Target, an anti-sigma factor antagonist from Streptomyces: MTEDLHLAVEHTHGSLTVTTVTGEISFRTAPHLRARGLELIGQGHHQLVLDLSDVGFCDSAGLSALIGIWHAAQGAGGTLALAAVPDRLMRVLTLTGLHTVLPAYATVADALAAHQRDTA

Starting binder, a nanobody numbered sequentially along its chain: QVQLQESGGGLVQPGGSLRLSCAASGSIDSFSVIGWYRQDPGKGRELVALIFPGGGTLYAGSVKGRFTISRDNAKNTVYLEMSSLKPEDTAVYYCNALRIPGGLPEYNFWGQGTQVTVSS

In silico complex, binder last:
């Protein structure tokens, strides 16, 4: 059942697309996350923010899916950023050093503000 | 229990190439994130490259295009191919294997390090 993970586009601001992720990002749901992220990029949403405020859990397969989406966005000339990252996932990003490569923001508002600065 | 052993370090001239190997004494499962890190005297340990479950890779900006991480599951070994080496690449290089909690026990194993020195 893919209903354990849900993605909903909440906001498009210029080229920036904010997508809410709900559920768990795990081995069982990671293929769905990857497929939905790639679908958004293929539809022209190359500047993605994933709002993770409702994500309870992320494992290695989930992280791999996020990196796959990041690569696809980069290949399309855009980027992937994460917002409202759960403490457990933030610890992993810090331990691996991924926080130096994959932008992570405390809130969606912070991500939007950073994007507007870059495009002004 | 996994033990990691780096090899392949040495002294090279600027512009030279080296291949580092990280051999595991136990199984590294397909859910592990494998990384190369380096520590320069007077600095903290920094991320160089990661390889994720499914084969996705990520590089620090300072090495992108010059270094390649790869994985040979049959040999239970991860490689870092380094080319166009610069004096600022001089460091001790460490291999790391990390499994993120997500229904499986977490682990975080480090090798002993191998010295790379780039000097004319």
């Amino acid at each position: 059942m893919t209903e354990d993970l849900h993605l909903a586009v909440e906001h498009t601001h210029g080229s920036l697309t904010v997508t809410t992720v709900t559920g768990e990002i795990s081995f069982r749901t990671a293929p769905h996350l990857r497929a939905r992220g790639l679908e958004l990029i293929g539809q022209g949403h190359h500047q993605l923010v994933l709002d993770l405020s409702d994500v309870g859990f992320c494992d290695s397969a989930g992280l791999s899916a996020l990196i796959g989406i990041w690569h696809a966005a980069q290949g399309a000339g855009g980027t992937l950023a994460l917002a409202a990252v759960p403490d457990r996932l933030m610890r992993v990003l810090t331990l691996t050093g991924l926080h130096t490569v994959l932008p992570a923001y405390a809130t969606v508002a912070d991500a939007l503000a950073a994007h507007q600065r870059d495009t002004a | 229990q996994v033990q990691l052993q780096e090899s392949g370090g040495g002294l090279v001239q600027p512009g030279g190439s080296l291949r580092l190997s990280c051999a595991a004494s136990g199984s590294i499962d397909s859910f592990s994130v494998i990384g190369w890190y380096r520590q320069d005297p007077g600095k903290g340990r920094e991320l160089v490259a990661l390889i994720f479950p499914g084969g996705g890779t990520l590089y620090a900006g300072s090495v992108k295009g010059r270094f390649t991480i790869s994985r040979d599951n049959a040999k239970n070994t991860v490689y870092l191919e380094m080319s166009s080496l610069k004096p600022e690449d001089t460091a001790v290089y460490y291999c790391n294997a990390l499994r993120i909690p997500g229904g499986l026990p977490e682990y975080n194993f480090w090798g002993q390090g191998t010295q790379v020195t780039v000097s004319s």

No laboratory measurements stand behind what follows: the structures and the effects on binding are all computed predictions, and whether any of these designs really binds is unknown.

The first design makes one edit, Phe31 to Met, in the binder's CDR1. Phe31 to Met, when compared with the incumbent (for now, the starting design), is predicted to produce roughly equivalent binding. Phe31 does little in the incumbent, its side chain only grazing the target's Ser60. Met31 forms a hydrogen bond to Ser60, but through its backbone, not its side chain. Since one nonpolar side chain replaces another at the margin of the interface, a small effect is unsurprising. The edit is not kept.

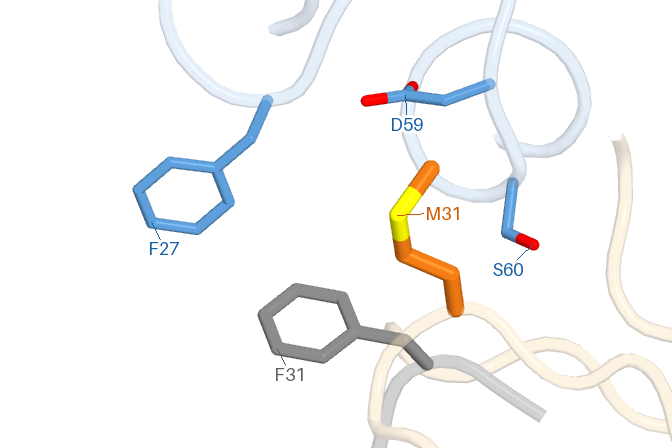
Phe31 to Met, with the old side chain in gray, the new one in orange and the target's Phe27, Asp59 and Ser60 in blue. Throughout, dashed lines are the polar contacts of just the one model drawn; the discussion ignores those that don't recur across predictions.

Next come two neighboring edits in CDR2, Leu58 to Arg and Tyr59 to Trp. Binding to the target under this pair is predicted to be badly impaired. In the incumbent, Leu58 rests against the target's Leu98 and Val101, while Tyr59 makes only slight contact with Val101. With Arg58 and Trp59 the model settles on no reliable arrangement, so there are no new contacts to interpret. A likely reason is that a charged arginine suits a greasy patch poorly, though the pair was tested together and Trp59 may share the blame. The incumbent stays as it was.

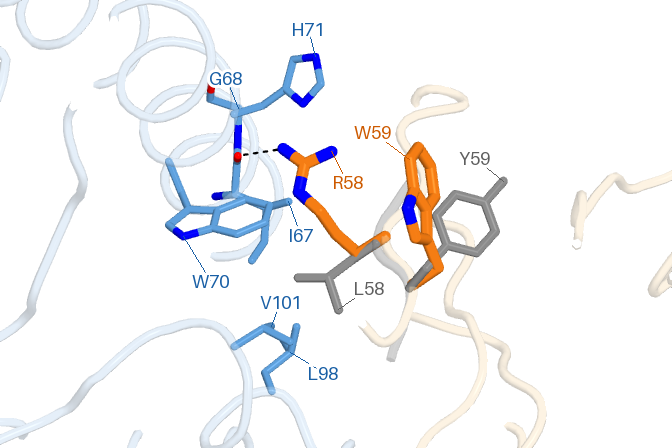
Leu58 to Arg and Tyr59 to Trp, shown with the target's Ile67, Gly68, Trp70, His71, Leu98 and Val101.

The next edit is in CDR3, Gly103 to Arg. After it, the predicted affinity for the target is about the same. Gly103 touches the target's Phe57 only lightly, and Arg103 finds no lasting partner at all. Little is lost and little gained, which fits the flat result. Glycine stays at 103.

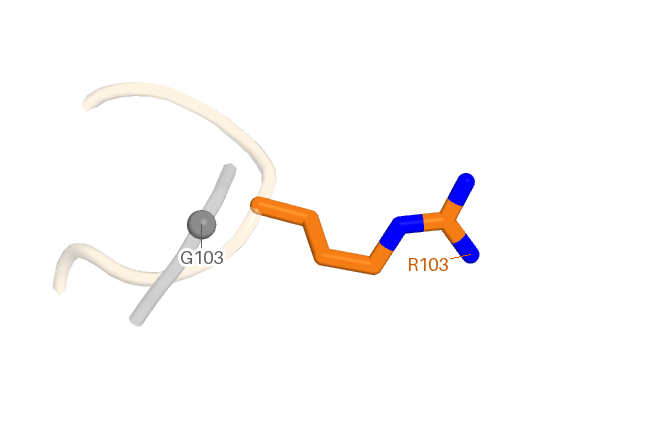
Gly103 to Arg, at a point where no target residue is close enough to be drawn.

Two CDR2 edits follow, Phe52 to Leu and Leu58 to Asp. Together, when compared with the incumbent, they are predicted to produce far looser binding. Phe52 has the broadest nonpolar contact in CDR2, lying against the target's Leu63, Ser64, Ile67 and Leu98, and Leu58 adds Leu98 and Val101. The model again offers no trustworthy arrangement for the changed residues. Aspartate, like the arginine tried earlier at 58, would bring charge to nonpolar neighbors, a plausible cause of trouble. This design cannot say how much the smaller Leu52 contributes. Neither edit is kept.

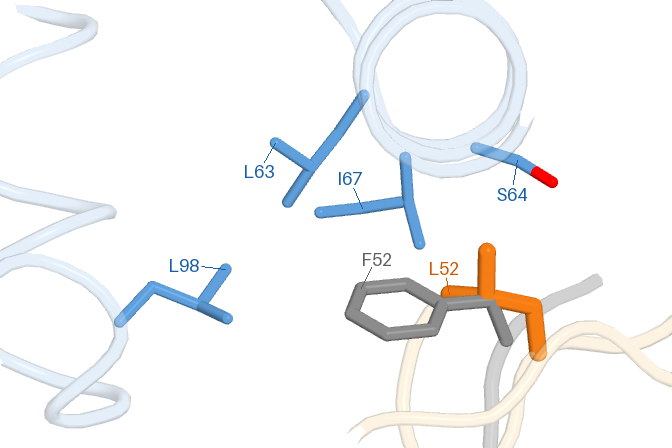
Phe52 to Leu, laid onto the earlier design's pose, with the target's Leu63, Ser64, Ile67 and Leu98.

The next design pairs Val33 to Ile in CDR1 with Leu104 to Glu in CDR3. Binding to the target under these edits is predicted to be improved. Neither original residue has a steady partner on the target. Ile33 now lightly meets the target's Leu63, Val92 and Thr96, while Glu104 lies along Arg88 and forms salt bridges with both Arg88 and Arg91. Nearby, the binder's Pro105 gains contact with Val92 and Leu95, although Glu106 gives up its own salt bridge with Arg91. Negative charge facing two arginines is the clearest chemical gain, but the edits were not separated, so Ile33 may also help. Both carry forward, and the incumbent now has Ile33 and Glu104.

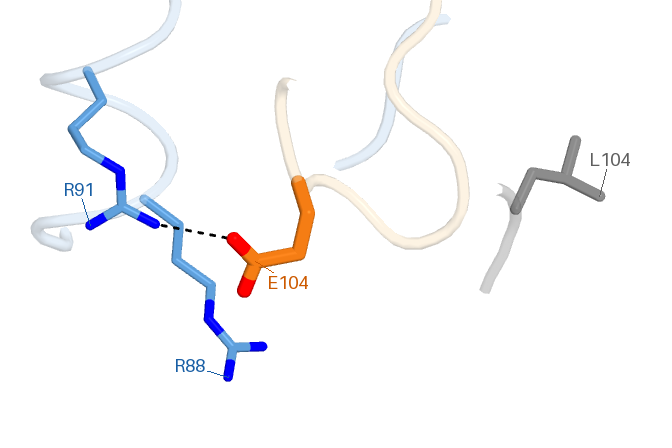
Leu104 to Glu, with the old binder laid onto the new pose, beside the target's Arg88 and Arg91.

Phe52 to Leu now appears by itself. After this edit, the predicted affinity for the target is lower. Phe52 spans the target's Leu63, Ser64, Ile67 and Leu98, whereas Leu52 reaches only Ser64 and Ile67. Pro105, over in CDR3, also loses its contact with Val92. The simplest reading is that leucine is too small to cover the nonpolar surface that phenylalanine does. Phe52 remains.

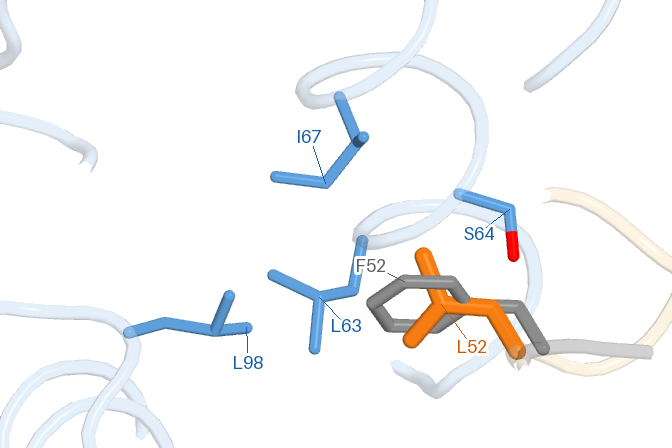
Phe52 to Leu, shown with the target's Leu63, Ser64, Ile67 and Leu98.

The same position changes again, Phe52 to Tyr, along with Gly102 to Leu in CDR3. The two edits, when compared with the incumbent, are predicted to produce much looser binding. Tyr52 keeps Ser64 and Ile67 but gives up Leu63 and Leu98. Leu102 gains firmer contact with the target's Phe57, which Gly102 merely brushes. The binder as a whole moves, however: Leu58 leaves Ile67, and Glu104 loses both its packing and its salt bridge with Arg88. Tyrosine's polar hydroxyl may sit badly among nonpolar residues, but the bulk added at 102 could equally drive the shift. Both edits are dropped.

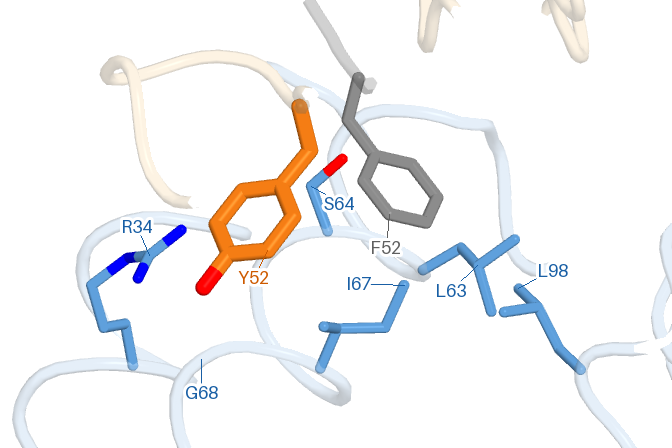
Phe52 to Tyr, shown with the target's Arg34, Leu63, Ser64, Ile67, Gly68 and Leu98.

In CDR1, a single edit takes Ile33 to Tyr. Binding to the target under Ile33 to Tyr is predicted to be badly impaired. Ile33 makes only light contact with the target's Leu63, Val92 and Thr96, yet the model finds no dependable placement for the binder once tyrosine replaces it. Tyrosine is larger and more polar, and there may be no room for it here. Ile33 stays.

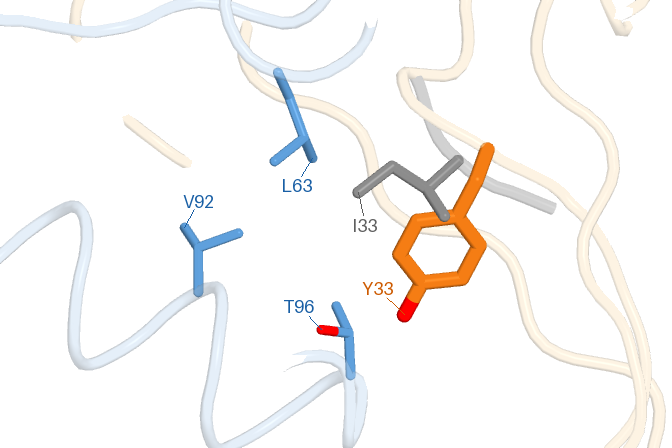
Ile33 to Tyr, shown with the target's Leu63, Val92 and Thr96.

The next two edits sit in different loops, Thr57 to Asn in CDR2 and Gly103 to Val in CDR3. After them, the predicted affinity for the target is lower. Position 57 looks unharmed, because its hydrogen bond to the target's His71 comes from the backbone and survives the change. At 103, glycine lightly touches Phe57, Cys58, Arg88 and Val92 in the current incumbent, and Val103 holds none of them steadily. Close by, Glu104 loses its packing on Arg88 and its salt bridge with Arg91, and Pro105 loses Val92. New contacts with Ser60, from Phe31's backbone and from Pro53, do not make up for this. The added bulk at 103 may disturb the loop, though the edits were not tested apart. Neither is retained.

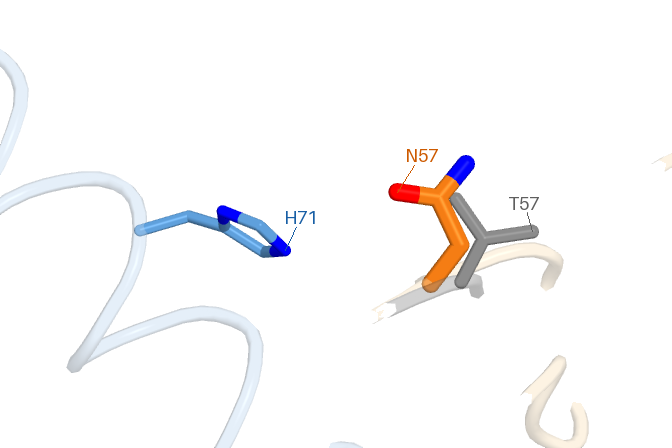
Thr57 to Asn, shown beside the target's His71.

A lone CDR2 edit comes next, Gly56 to Ile. Gly56 to Ile in the binder, when compared with the incumbent, is predicted to produce tighter binding. Gly56 has no steady partner on the target, while Ile56 settles against Ile67. One nonpolar side chain meeting another is a reasonable explanation, and here no second edit clouds it. Ile56 joins Ile33 and Glu104 in the incumbent.

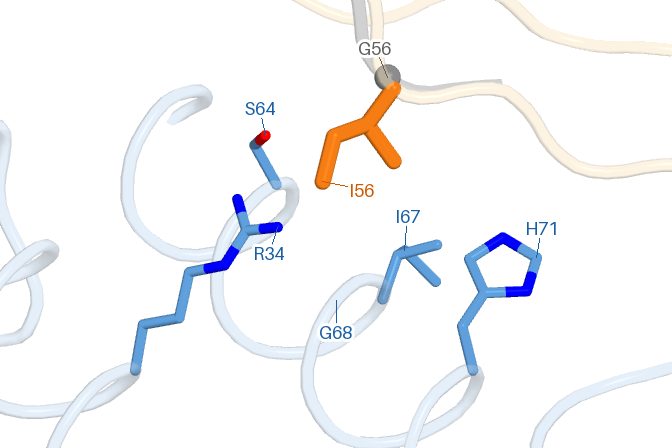
Gly56 to Ile, shown with the target's Arg34, Ser64, Ile67, Gly68 and His71.

Position 52 returns with Phe52 to Trp. Binding to the target under this edit is predicted to be more or less preserved. Trp52 covers the same four residues as Phe52: Leu63, Ser64, Ile67 and Leu98. The backbone of Ser32 also gains a hydrogen bond to Ser60, with no visible benefit to the ranking. Another large, mostly nonpolar aromatic ring seems able to do the same job. Phe52 is kept.

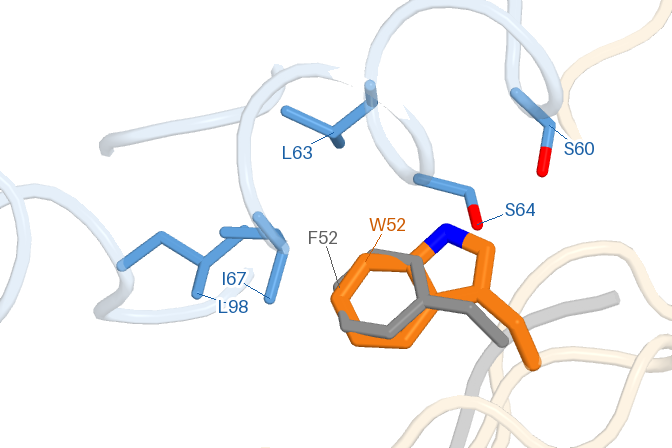
Phe52 to Trp, shown with the target's Ser60, Leu63, Ser64, Ile67 and Leu98.

Two adjacent CDR2 residues then change, Ile56 to Phe and Thr57 to Val. After these edits, the predicted affinity for the target is much lower. Phe56 turns from Ile67 to Arg34 and Gly68. Val57 preserves the backbone hydrogen bond to His71, and Phe31 gains one to Ser60. Elsewhere, Leu58 loses Ile67 and Pro105 loses Leu95. Phenylalanine may be too bulky for the place isoleucine fills, but the pair cannot prove it. The incumbent keeps Ile56 and Thr57.

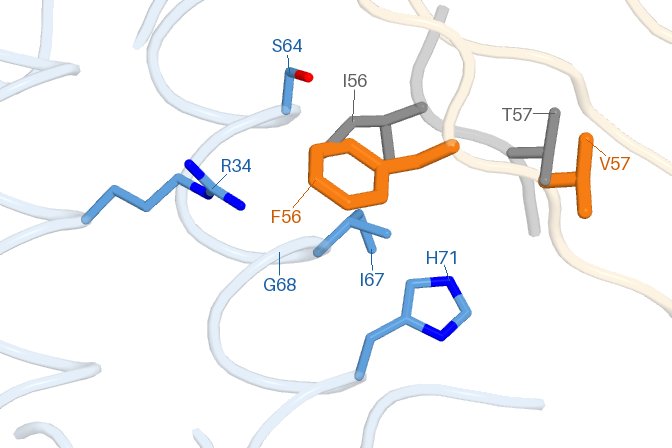
Ile56 to Phe and Thr57 to Val, shown with the target's Arg34, Ser64, Ile67, Gly68 and His71.

The next edit is near the end of CDR3, Asn108 to Leu. Asn108 to Leu, when compared with the incumbent, is predicted to produce about equivalent binding. Both side chains touch the target's Leu95 only lightly. Small gains appear elsewhere, with Phe31's backbone and Ile33 both meeting Ser60 and Ile100 meeting Asp59, but they bring no clear advantage. The position seems too peripheral for its polarity to matter much. Asn108 stays.

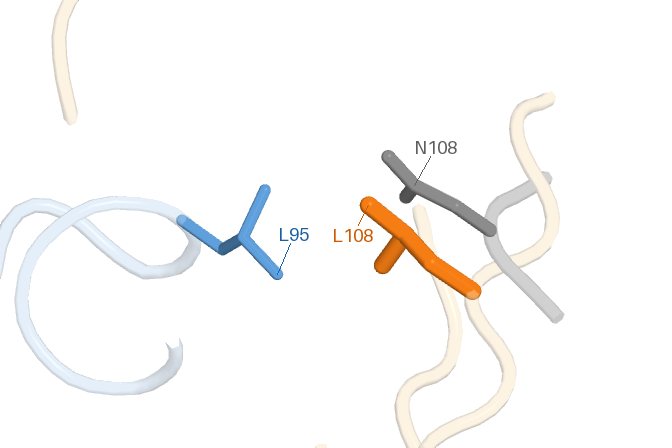
Asn108 to Leu, shown beside the target's Leu95.

Pro53 to Ile in CDR2 is paired with Ile100 to Leu in CDR3. Binding to the target under this pair is predicted to be roughly preserved. Pro53 leans on the target's Ser60, a contact Ile53 does not keep. Leu100 takes over from Ile100 against Ser60 and Val92, as might be expected of two nonpolar side chains of similar size. Phe52 loses its contact with Leu98, yet the overall prediction barely moves, and the contacts do not show why. The edits are set aside.

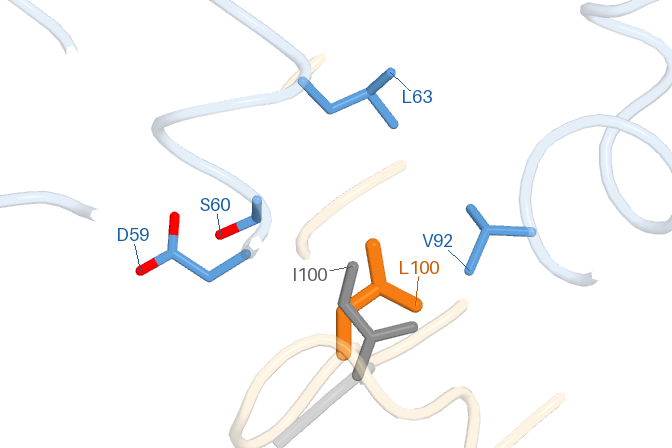
Ile100 to Leu, shown with the target's Asp59, Ser60, Leu63 and Val92.

The following design combines Leu50 to Phe in CDR2 with Gly103 to Lys in CDR3. After these edits, the predicted affinity for the target is much lower. Phe50 keeps Leu50's contact with Leu98 and adds Thr96, and there are small nonpolar gains around it. The losses lie in CDR3: Glu104 gives up its packing on Arg88 and its salt bridges with Arg88 and Arg91, while Lys103 ends up near the target's Arg28. Like charges repel, which may contribute, but the larger Phe50 could also be at fault. Leu50 and Gly103 remain.

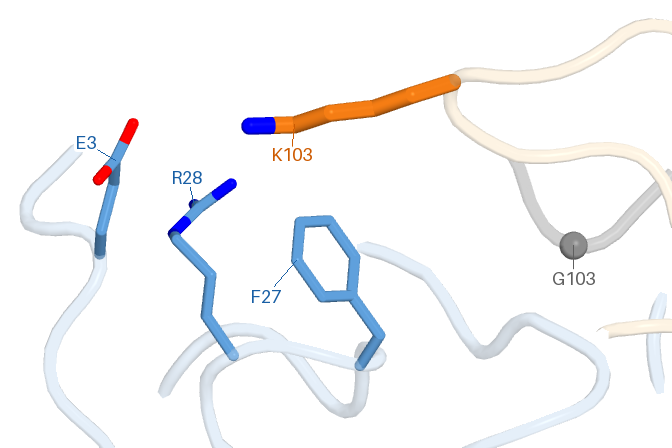
Gly103 to Lys, with the old binder laid onto the new pose, near the target's Glu3, Phe27 and Arg28.

Phe52 to Leu comes back, this time with Ile56 to Glu, both in CDR2. The pair, when compared with the incumbent, is predicted to produce about equivalent binding. Leu52 holds Leu63, Ser64 and Ile67 but not Leu98. Glu56 still rests on Ile67, adds Ser64 and forms a salt bridge with the target's Arg34. Further contacts with Ser60 and Ser64 appear nearby. The new charge pairing may offset what the smaller Leu52 gives up, though only the combined result is known. The incumbent keeps Phe52 and Ile56.

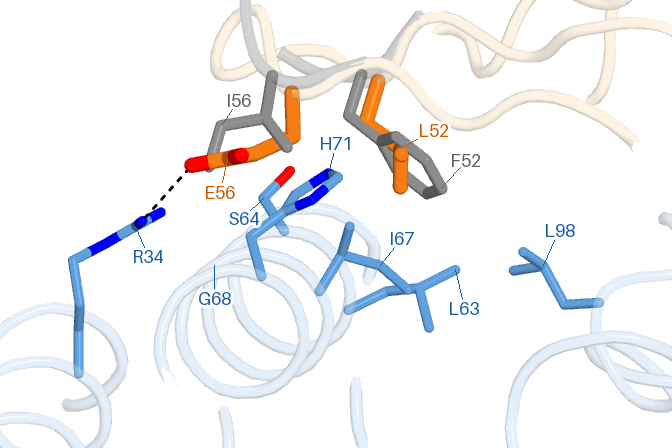
Ile56 to Glu and Phe52 to Leu, shown with the target's Arg34, Leu63, Ser64, Ile67, Gly68, His71 and Leu98.

Ser32 to Asp in CDR1 now joins Pro105 to Val in CDR3. Binding to the target under these edits is predicted to be improved. Ser32 only skims the target's Ser60, whereas Asp32 packs against it and forms a hydrogen bond to it. Val105 keeps Leu95 but lets go of Val92. The visible gain is therefore at 32, where a polar side chain meets a polar partner, although Val105 cannot be ruled out as a contributor. Both edits are carried forward.

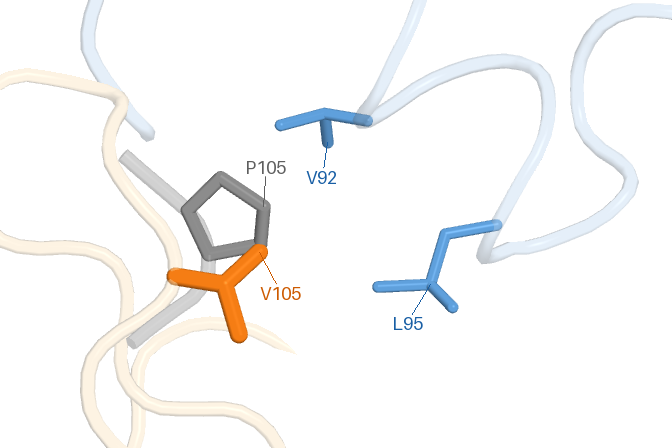
Pro105 to Val, shown with the target's Val92 and Leu95.

Another design makes two edits, Leu58 to Ala in CDR2 and Arg99 to Leu in CDR3. After them, the predicted affinity for the target is about the same. Leu58 lies against Ile67, Leu98 and Val101, and Ala58 retains only a faint touch on Leu98. Phe52 also loses Leu98, and Pro53 loses Ser60. Position 99 has no steady contact before or after. With so much packing gone, a drop might be expected, and the contacts do not explain its absence. Leu58 and Arg99 stay.

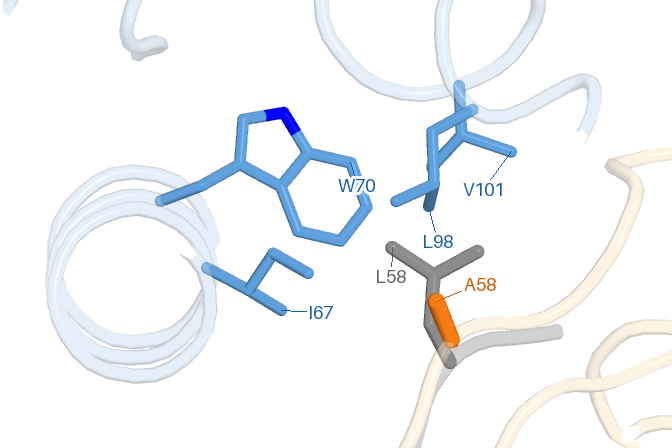
Leu58 to Ala, shown with the target's Ile67, Trp70, Leu98 and Val101.

That leaves the incumbent with Asp32, Ile33, Ile56, Glu104 and Val105 as the best design overall, predicted to bind far better than the start: QVQLQESGGGLVQPGGSLRLSCAASGSIDSFDIIGWYRQDPGKGRELVALIFPGGITLYAGSVKGRFTISRDNAKNTVYLEMSSLKPEDTAVYYCNALRIPGGEVEYNFWGQGTQVTVSS

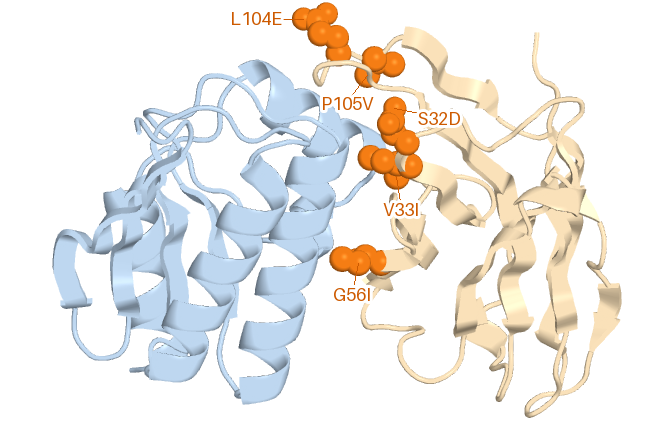
The whole final complex, with the target in pale blue, the binder in pale orange and the side chains that differ from the start as orange spheres.

What this target wants, as far as the predictions go, is a nonpolar CDR2 flanked by a few well-placed polar and charged contacts. Position 52 is the best tested. It favors a large, nonpolar aromatic, Phe or Trp, to cover Leu63, Ser64, Ile67 and Leu98. Leu is weaker there alone, and Tyr fares badly, though only in company with another edit. At 56, Ile is favored for reaching Ile67. Glu may be workable because Arg34 is near, while Phe looks risky. At 58, the predictions speak against charge, since both charged versions fail, each alongside another edit. How much nonpolar bulk is needed there is unclear, because Ala passes in its own pair. Position 57 contributes a backbone hydrogen bond to His71 that survives every side chain tried.

In CDR3, a negative side chain at 104 suits Arg88 and Arg91, and the designs that disturb those contacts all rank lower, though always with other changes present. Gly103 is best left small: Arg was harmless before Glu104 arrived, but Val and Lys both came with losses afterward. Position 100 appears content with either Ile or Leu, and 105 with a modest nonpolar residue against Leu95.

In CDR1, the predictions favor Asp at 32, facing Ser60, and a compact nonpolar residue at 33, where Tyr is strongly disfavored. The framework's Tyr37, whose side chain hydrogen bonds to the backbone of Thr96, and Leu47, which sits against Gly97, were never varied, so keeping them is the cautious choice. Above all, avoid charge against the Leu98 and Val101 patch, extra bulk in tight spots, and positive charge near the target's arginines.